A surface built largely of β-strands poses a mixed chemical problem: a binder must cover exposed nonpolar side chains while satisfying the charges and backbone groups among them. The surface here belongs to archaeal elongation factor 1-beta. Nothing has been tested at the bench, so all structures and effects on binding are computed.

Target sequence: MGEVGVRYKIMCDPDSDVSADNIAASINDMTSEVGVVHTVETKPLAFGLMFVEAFCVIEEGDGTVDAFEDAIRAIDGVGEIQVIEIGRLM

Starting nanobody (VHH): EVQLVESGGGLVQPGGSLRLSCAASGFTVSSSLMSWVRQAPGKGLEWIGRIISSGNKRYNPSLKSLVTISRDNSKNTLYLQMNSLRAEDTATYYCARYDVYGPHFRMIWGQGTTVTVSS

Predicted complex (target, then binder):
């Protein structure tokens, strides 16, 4: 039984005033029963827009990745979430 | 150049203890996602545990009572303390660093250090 590393691309909600930097800070401070945040960074998207990239370590199990993603979605200002990369930690 | 060098392996009696070291260069251990992995003769890789930048640790449930991961920032070194060793713990032990900042998730391994548990 192990863990998975997941790299997320997290977009700002276009209907929200919350900045990518504020989302990154919220992700860095977030707690979850099934995973932890290792790194978080804001990155340029286009035309001065920014997105958040986070690398997370999540327990391997039924529904654990979904539960962790739900926790990210609950953060104010978070829009679309994409999994860029996922792999088993060895 | 990123390098990982494991040491501290050797022959130990059943029930004994051993501390393995992983000396790192080319990156900072205290800010890295690091793990310990082992491979017994003729077997596949077995994950032991990992430590992340914050210091949060997680272990393989089957080994949790026997192992402790720690690090020494002044020596840029990762440690694996093993207690109550059994013959089945005979293996080559590797430390690994996960590259989480590049465009690809990659794992970099050391050369390994061999632990033999035998009476």
């Amino acid at each position: 039984m192990g863990e998975v590393g997941v790299r997320y691309k997290i977009m700002c909600d276009p209907d929200s005033d919350v900045s990518a930097d504020n989302i990154a800070a919220s992700i860095n401070d977030m707690t979850s029963e099934v995973g932890v945040v290792h790194t978080v960074e804001t990155k340029p998207l286009a035309f001065g827009l920014m997105f958040v990239e986070a690398f997370c370590v999540i327990e391997e199990g039924d529904g654990t990745v979904d539960a962790f993603e739900d926790a990210i979605r609950a953060i104010d200002g978070v829009g679309e979430i994409q999994v860029i990369e996922i792999g088993r930690l060895m | 150049e990123v390098q990982l060098v494991e040491s501290g392996g050797g022959l130990v009696q059943p029930g004994g203890s051993l501390r393995l070291s992983c000396a790192a260069s080319g990156f900072t251990v205290s800010s890295s996602l690091m793990s310990w992995v082992r491979q017994a003769p003729g077997k596949g890789l077995e994950w032991i545990g990992r430590i992340i930048s914050s210091g949060n640790k997680r272990y393989n449930p089957s080994l949790k009572s026997l192992v402790t991961i720690s690090r020494d920032n002044s020596k840029n070194t990762l440690y694996l303390q093993m207690n109550s060793l059994r013959a089945e713990d005979t293996a080559t032990y590797y430390c690994a660093r996960y590259d989480v900042y590049g465009p690809h998730f990659r794992m970099i391994w050391g050369q390994g250090t061999t632990v033999t548990v035998s009476s």

Numbering is sequential along each chain, not by an antibody scheme, and all mutations are in the binder.

The first candidate carries S32→R in CDR1. The starting design, which serves as the baseline, has no reliable placement on the target, so S32 has no assignable contacts. The mutation is computed to be unfavorable. The placement remains uncertain and offers no structural explanation.

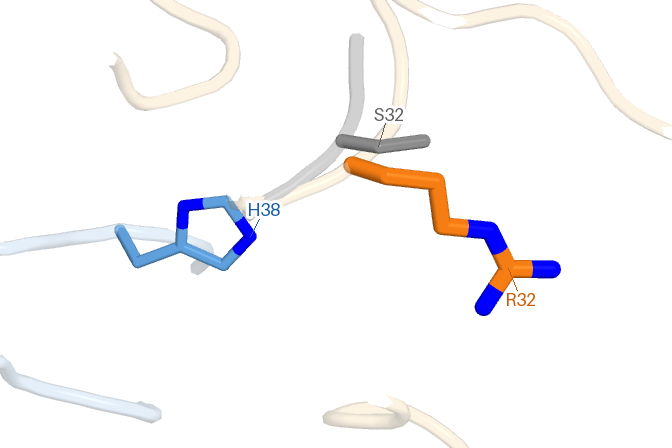
S32→R near target H38, with the old side chain gray, the new one orange and target residues blue. Only one of the repeated predictions is pictured each time, with dashes for its possible hydrogen bonds; the description keeps to bonds found in a majority of the models.

The next candidate pairs S53→K in CDR2 with V100→I in CDR3, again without known partners for the old residues. It underperforms in silico. No dependable binding mode emerges, and the two effects cannot be separated here.

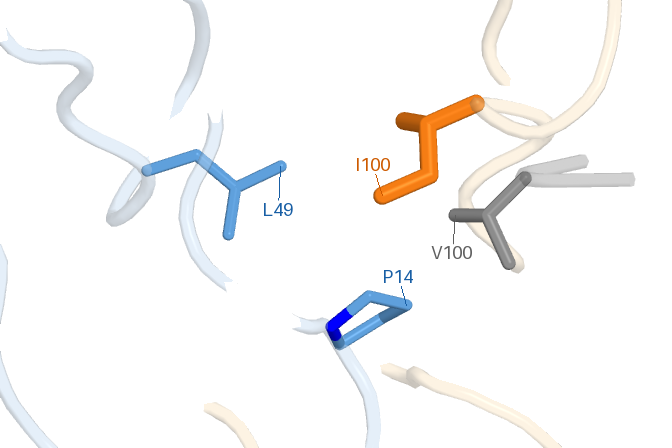
V100→I with target P14 and L49, the old binder superimposed on the new pose.

V100→I is then made alone in the same unplaced design. It is predicted to be helpful and enters the baseline. The complex is now defined, with I100 packing against target F55 and hydrogen-bonding through its backbone to target R7. The extra methylene plausibly improves the nonpolar fit, and the comparison implicates K53 in the preceding result.

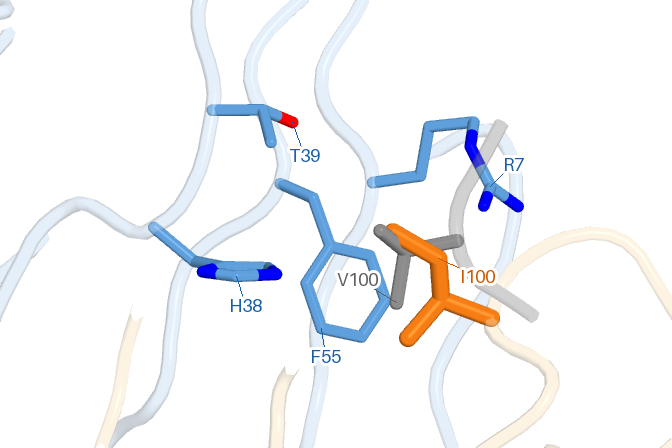
V100→I among target R7, H38, T39 and F55.

R58→Q replaces a CDR2 arginine that forms a salt bridge with target E3 and lies against target E59. The mutation is expected to hurt badly. The binder can no longer be placed reliably, probably because neutral glutamine cannot complement this acidic patch.

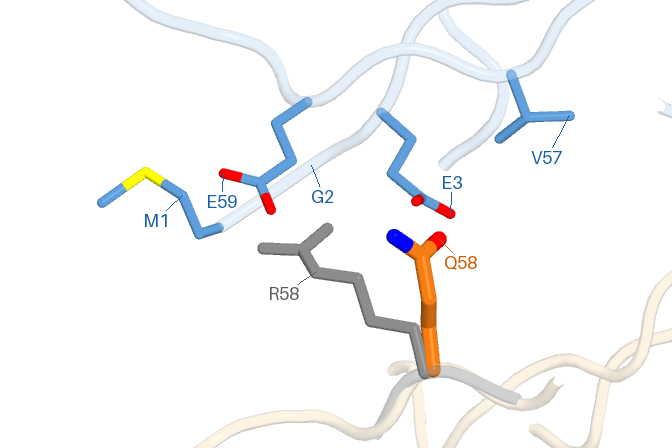
R58→Q overlaid on the earlier pose, near target G2, E3 and E59.

F105→E alters a CDR3 residue whose ring rests among target G5, F55, E85, I86, G87 and L89. It is computed to be strongly unfavorable, and the binding mode becomes uncertain. The target's glycines likely leave room for a flat ring, whereas glutamate would bury a charge beside target E85.

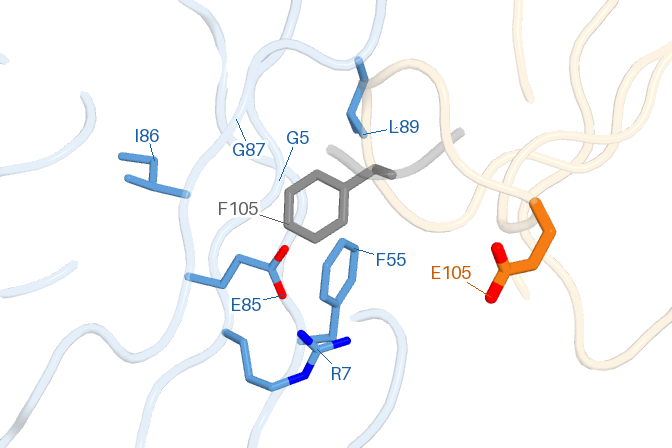
F105→E overlaid on the earlier pose, with target G5, F55, E85, G87 and L89.

S31→Y and M107→F change a CDR1 serine that grazes target H38 and a CDR3 methionine lying against target M90. Together they are predicted to be harmful. Y31 remains marginal and F107 finds no lasting partner, although binder P61 gains contact with target M1. The lost packing at M90 is a possible cause.

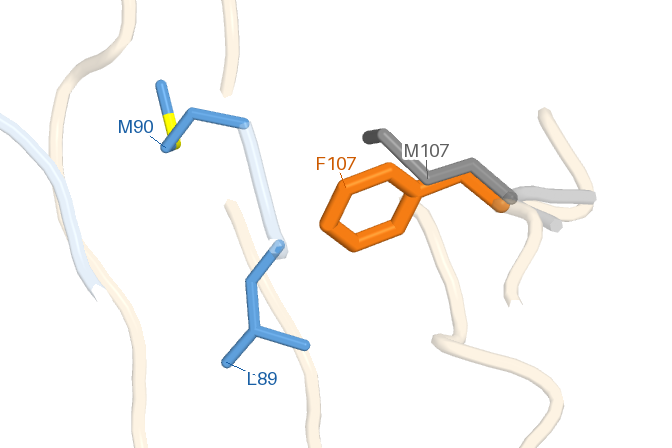
M107→F beside target L89 and M90.

Another candidate combines S32→A with S53→K. S32 only brushes target H38, while S53 hydrogen-bonds to both its backbone and its side chain. The pair underperforms severely in silico and has no dependable placement. Disruption of those bonds by the long lysine seems likely, though the alanine may contribute.

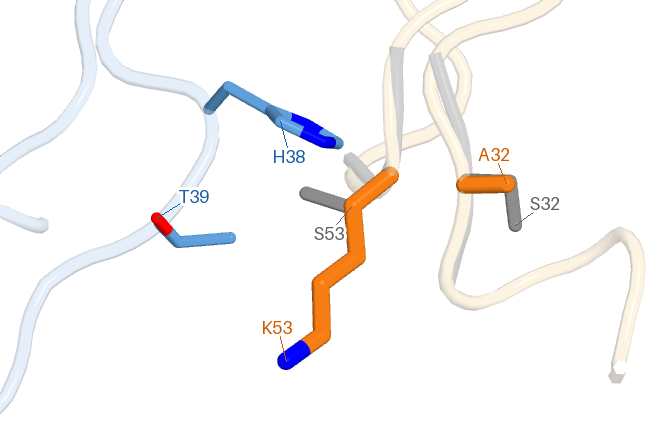
S53→K and S32→A overlaid on the earlier pose, near target H38 and T39.

Y98→H changes a CDR3 tyrosine that rests on target L89. This mutation is expected to help and is carried forward. H98 keeps the contact, and binder L33 now reaches target L89 too, suggesting that the smaller ring lets its neighbors settle closer.

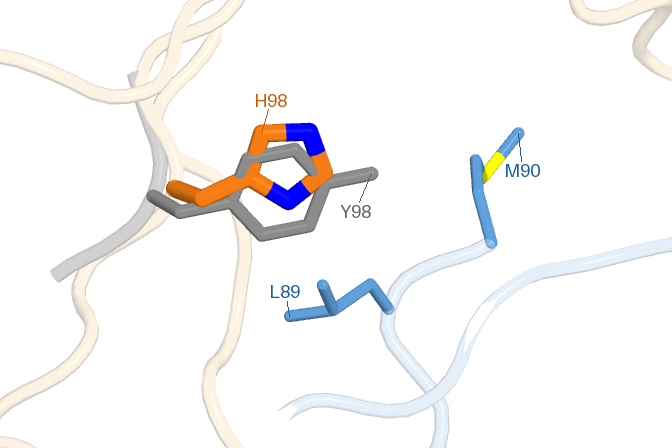
Y98→H with target L89 and M90.

G102→V, H104→P and M107→Y come together in CDR3. G102 has no persistent partner, H104 skims target R88, and M107 lies against target M90. The combination is computed to be highly unfavorable. V102 and P104 remain peripheral, while Y107 keeps the M90 packing and adds a hydrogen bond to its backbone. Binder R58 and I100 gain contact with target E59 and H38, respectively, but binder F105 loses target E85. The contacts explain this poorly; valine and proline may constrain the loop awkwardly.

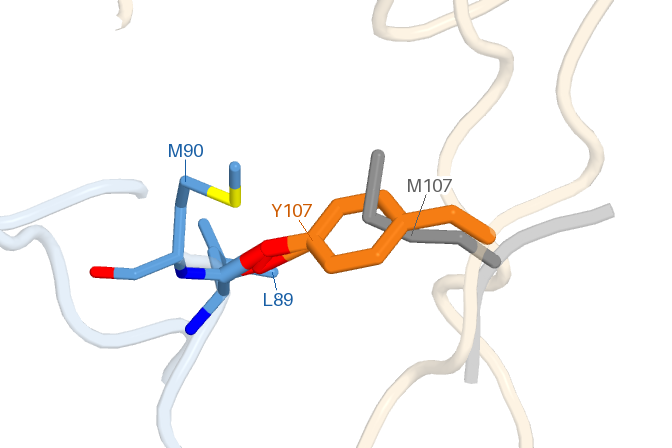
M107→Y beside target L89 and M90.

S53→N, H98→L and M107→Y alter the residues that meet target H38, L89 and M90, respectively. This candidate outperforms the baseline in silico and replaces it. N53 retains the hydrogen bonds to H38 and adds packing, L98 spans target F55 and L89, and Y107 lies against M90 while bonding to its backbone.

Binder L33 and F105 also gain backbone hydrogen bonds to target H38 and E85, respectively, and binder I100 reaches target T39. Packing is lost between binder L33 and target L89, and between binder Y101 and target R7. Better hydrogen bonding across the interface may account for the gain, but no single mutation can be credited.

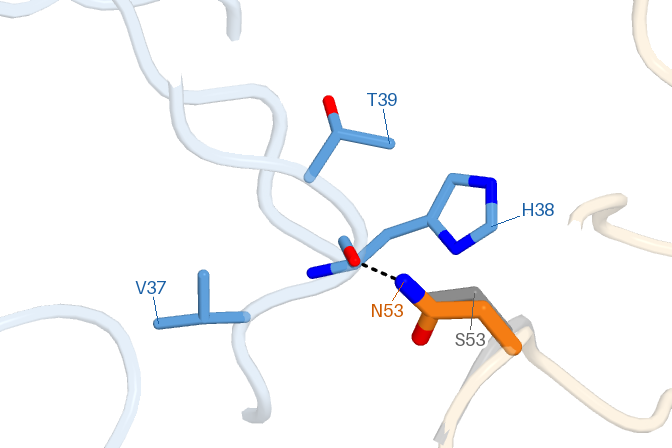
S53→N near target V37, H38 and T39.

N53→H and Y107→V replace residues hydrogen-bonded to target H38 and M90, respectively. They are predicted to be very harmful, leaving no reliable complex. Histidine may fit the polar site poorly, and valine lacks the reach and hydroxyl of tyrosine.

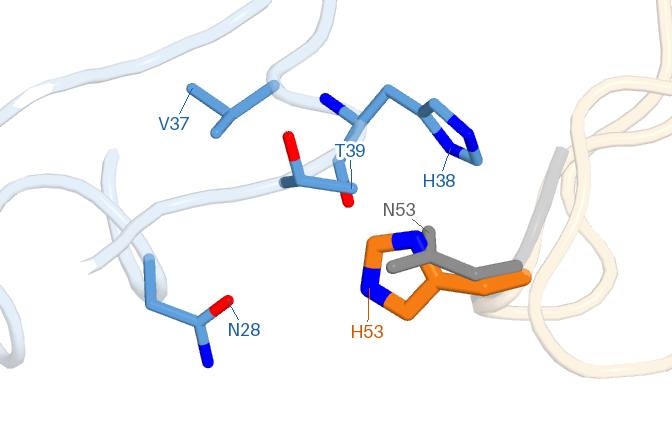
N53→H overlaid on the earlier pose, with target N28, V37, H38 and T39.

In P103→R with Y107→K, the proline only grazes target E85, whereas the tyrosine engages target M90. The pair is expected to hurt. R103 stays marginal despite its complementary charge, and K107 shifts its packing and hydrogen bond to target L89. Binder W109 loses target M90, and binder L33 loses its bond to target H38. Uncovering M90 may be part of the cost.

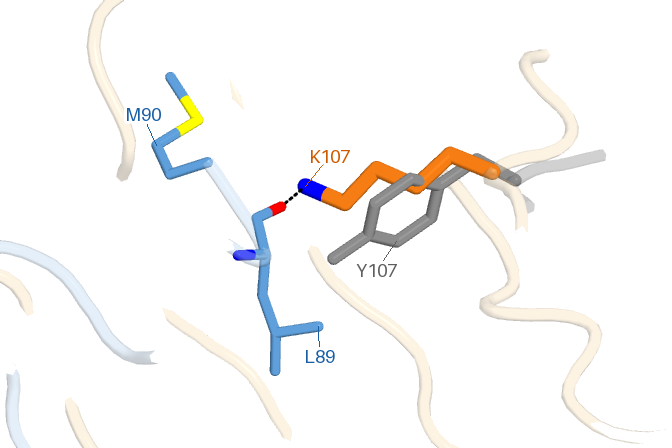
Y107→K beside target L89 and M90.

S32→A, at the fringe of target H38, is next paired with Y107→D, at the contact with target M90. The result is computed to be markedly unfavorable. A32 remains peripheral and D107 scarcely reaches M90. Binder H104 gains a backbone bond to target E85, but binder L33 and F105 lose their backbone bonds, and I100 leaves target T39. A short carboxylate probably suits this nonpolar patch poorly.

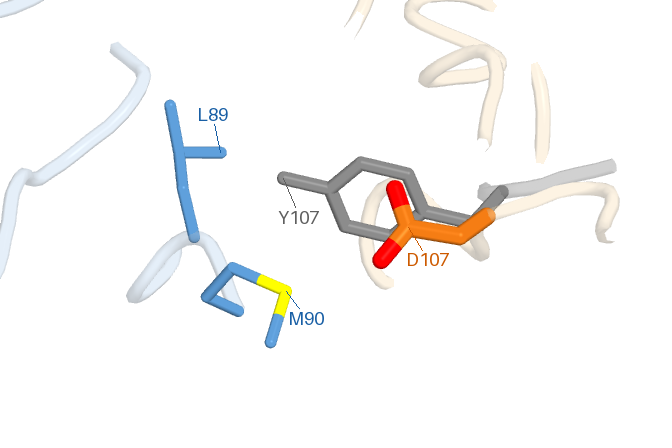
Y107→D with target L89 and M90.

Y107→L, made alone, replaces the ring and hydroxyl that meet target M90. It underperforms in silico. L107 only brushes target L89 and M90, the hydrogen bond disappears, and binder W109 also loses M90. Hydrophobicity alone appears insufficient here.

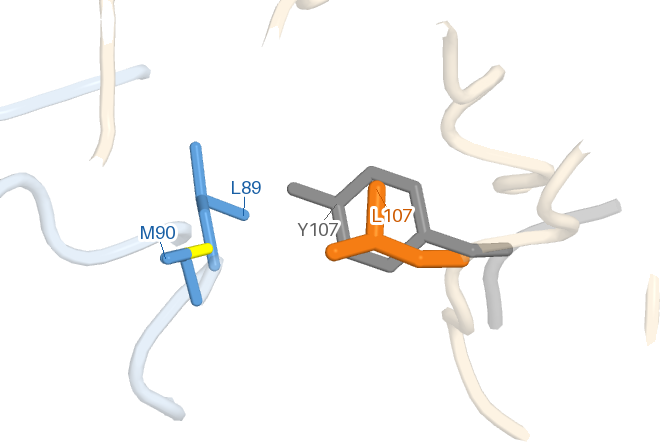
Y107→L near target L89 and M90.

P103→K and Y107→V change the proline at the edge of target E85 and the tyrosine bonded to target M90. This combination is expected to hurt greatly. K103 hardly engages E85, and V107 packs against M90 without a hydrogen bond. Losing that bond and the rigidity of proline may both matter.

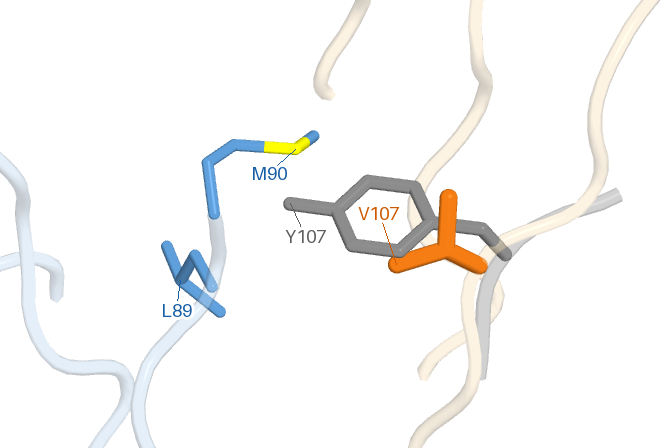
Y107→V beside target L89 and M90.

N56→L changes a CDR2 asparagine in glancing contact with target V36. It is predicted to be harmless but of no clear benefit, and the baseline stands. L56 does pack against V36, perhaps too near the rim to matter.

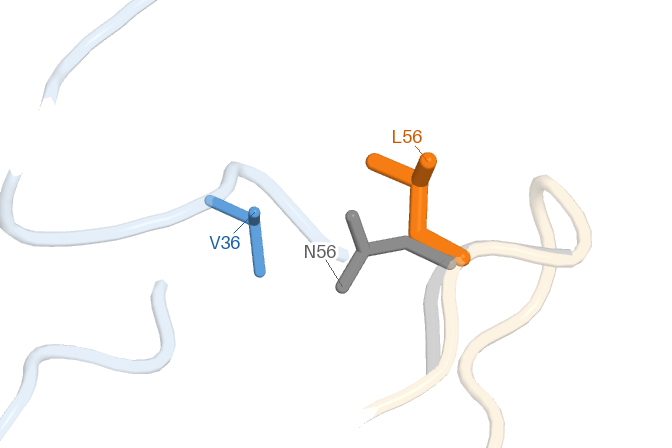
N56→L next to target V36.

R50→F, N53→T and Y107→V replace a CDR2 arginine salt-bridged to target E3 and the hydrogen-bond partners of target H38 and M90. The candidate underperforms by a wide margin in silico and cannot be placed with confidence. Disturbing several polar anchors at once is the likely reason, with their shares unresolved.

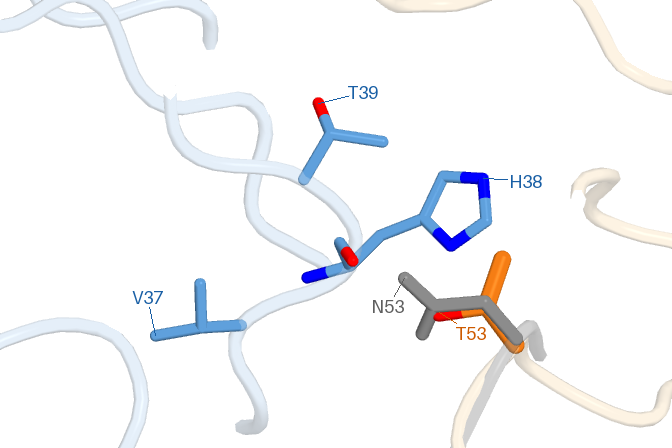
N53→T overlaid on the earlier pose, near target V37, H38 and T39.

Y101→S and H104→P alter CDR3 residues that merely skim target T39 and E85, respectively. The pair is computed to be favorable, and both are kept. S101 has no persistent partner and P104 remains marginal, so direct contacts do not explain the gain. An effect on loop shape is possible. H104→P also appeared in the strongly unfavorable candidate containing G102→V, which suggests that the valine or the surrounding sequence mattered there.

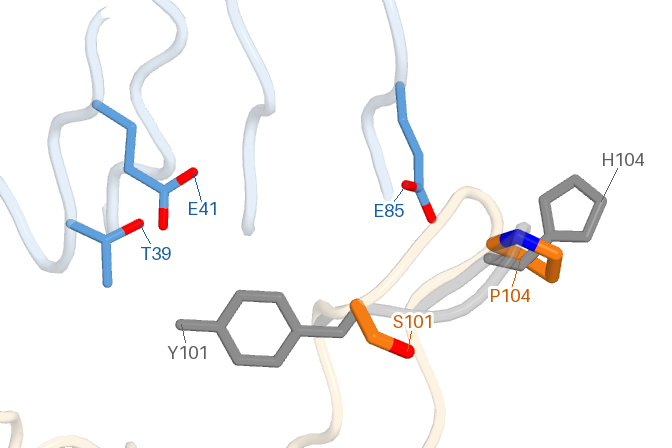
H104→P and Y101→S with target T39, E41 and E85.

This last candidate is the best overall, carrying S53→N, Y98→L (by way of histidine), V100→I, Y101→S, H104→P and M107→Y. It far outperforms the starting design in silico, and its interface is predicted with confidence.

Final sequence: EVQLVESGGGLVQPGGSLRLSCAASGFTVSSSLMSWVRQAPGKGLEWIGRIINSGNKRYNPSLKSLVTISRDNSKNTLYLQMNSLRAEDTATYYCARLDISGPPFRYIWGQGTTVTVSS

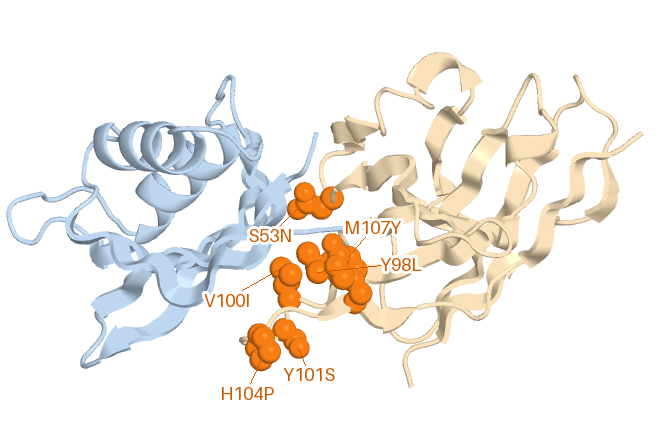
The final complex, with the target pale blue, the binder pale orange and side chains that differ from the start as orange spheres.

The predictions favor a nonpolar CDR3 core flanked by polar anchors. Binder F105 lays an aromatic ring across target G5, F55, G87 and L89, while aliphatic L98 and I100 add packing on target F55. Backbone hydrogen bonds tie binder I100 and G102 to target R7, and binder F105 to target E85. Target H38 is best met by a compact hydrogen-bonding residue at binder position 53, asparagine or serine, supported by binder L33 and I52. Target E3 calls for positive charge, supplied by binder R50 and R58. At target M90, the predictions favor a tyrosine at binder position 107 that both packs and bonds to the backbone, alongside the binder's framework residues V37, W47 and W109.

They disfavor neutralizing binder R58, placing an acid at 105, or trading Y107 for leucine. Lysine or histidine at 53, and valine or charged residues at 107, also fare poorly, though only combinations test them. Added packing at the rim, as at binder position 56, need not improve predicted binding.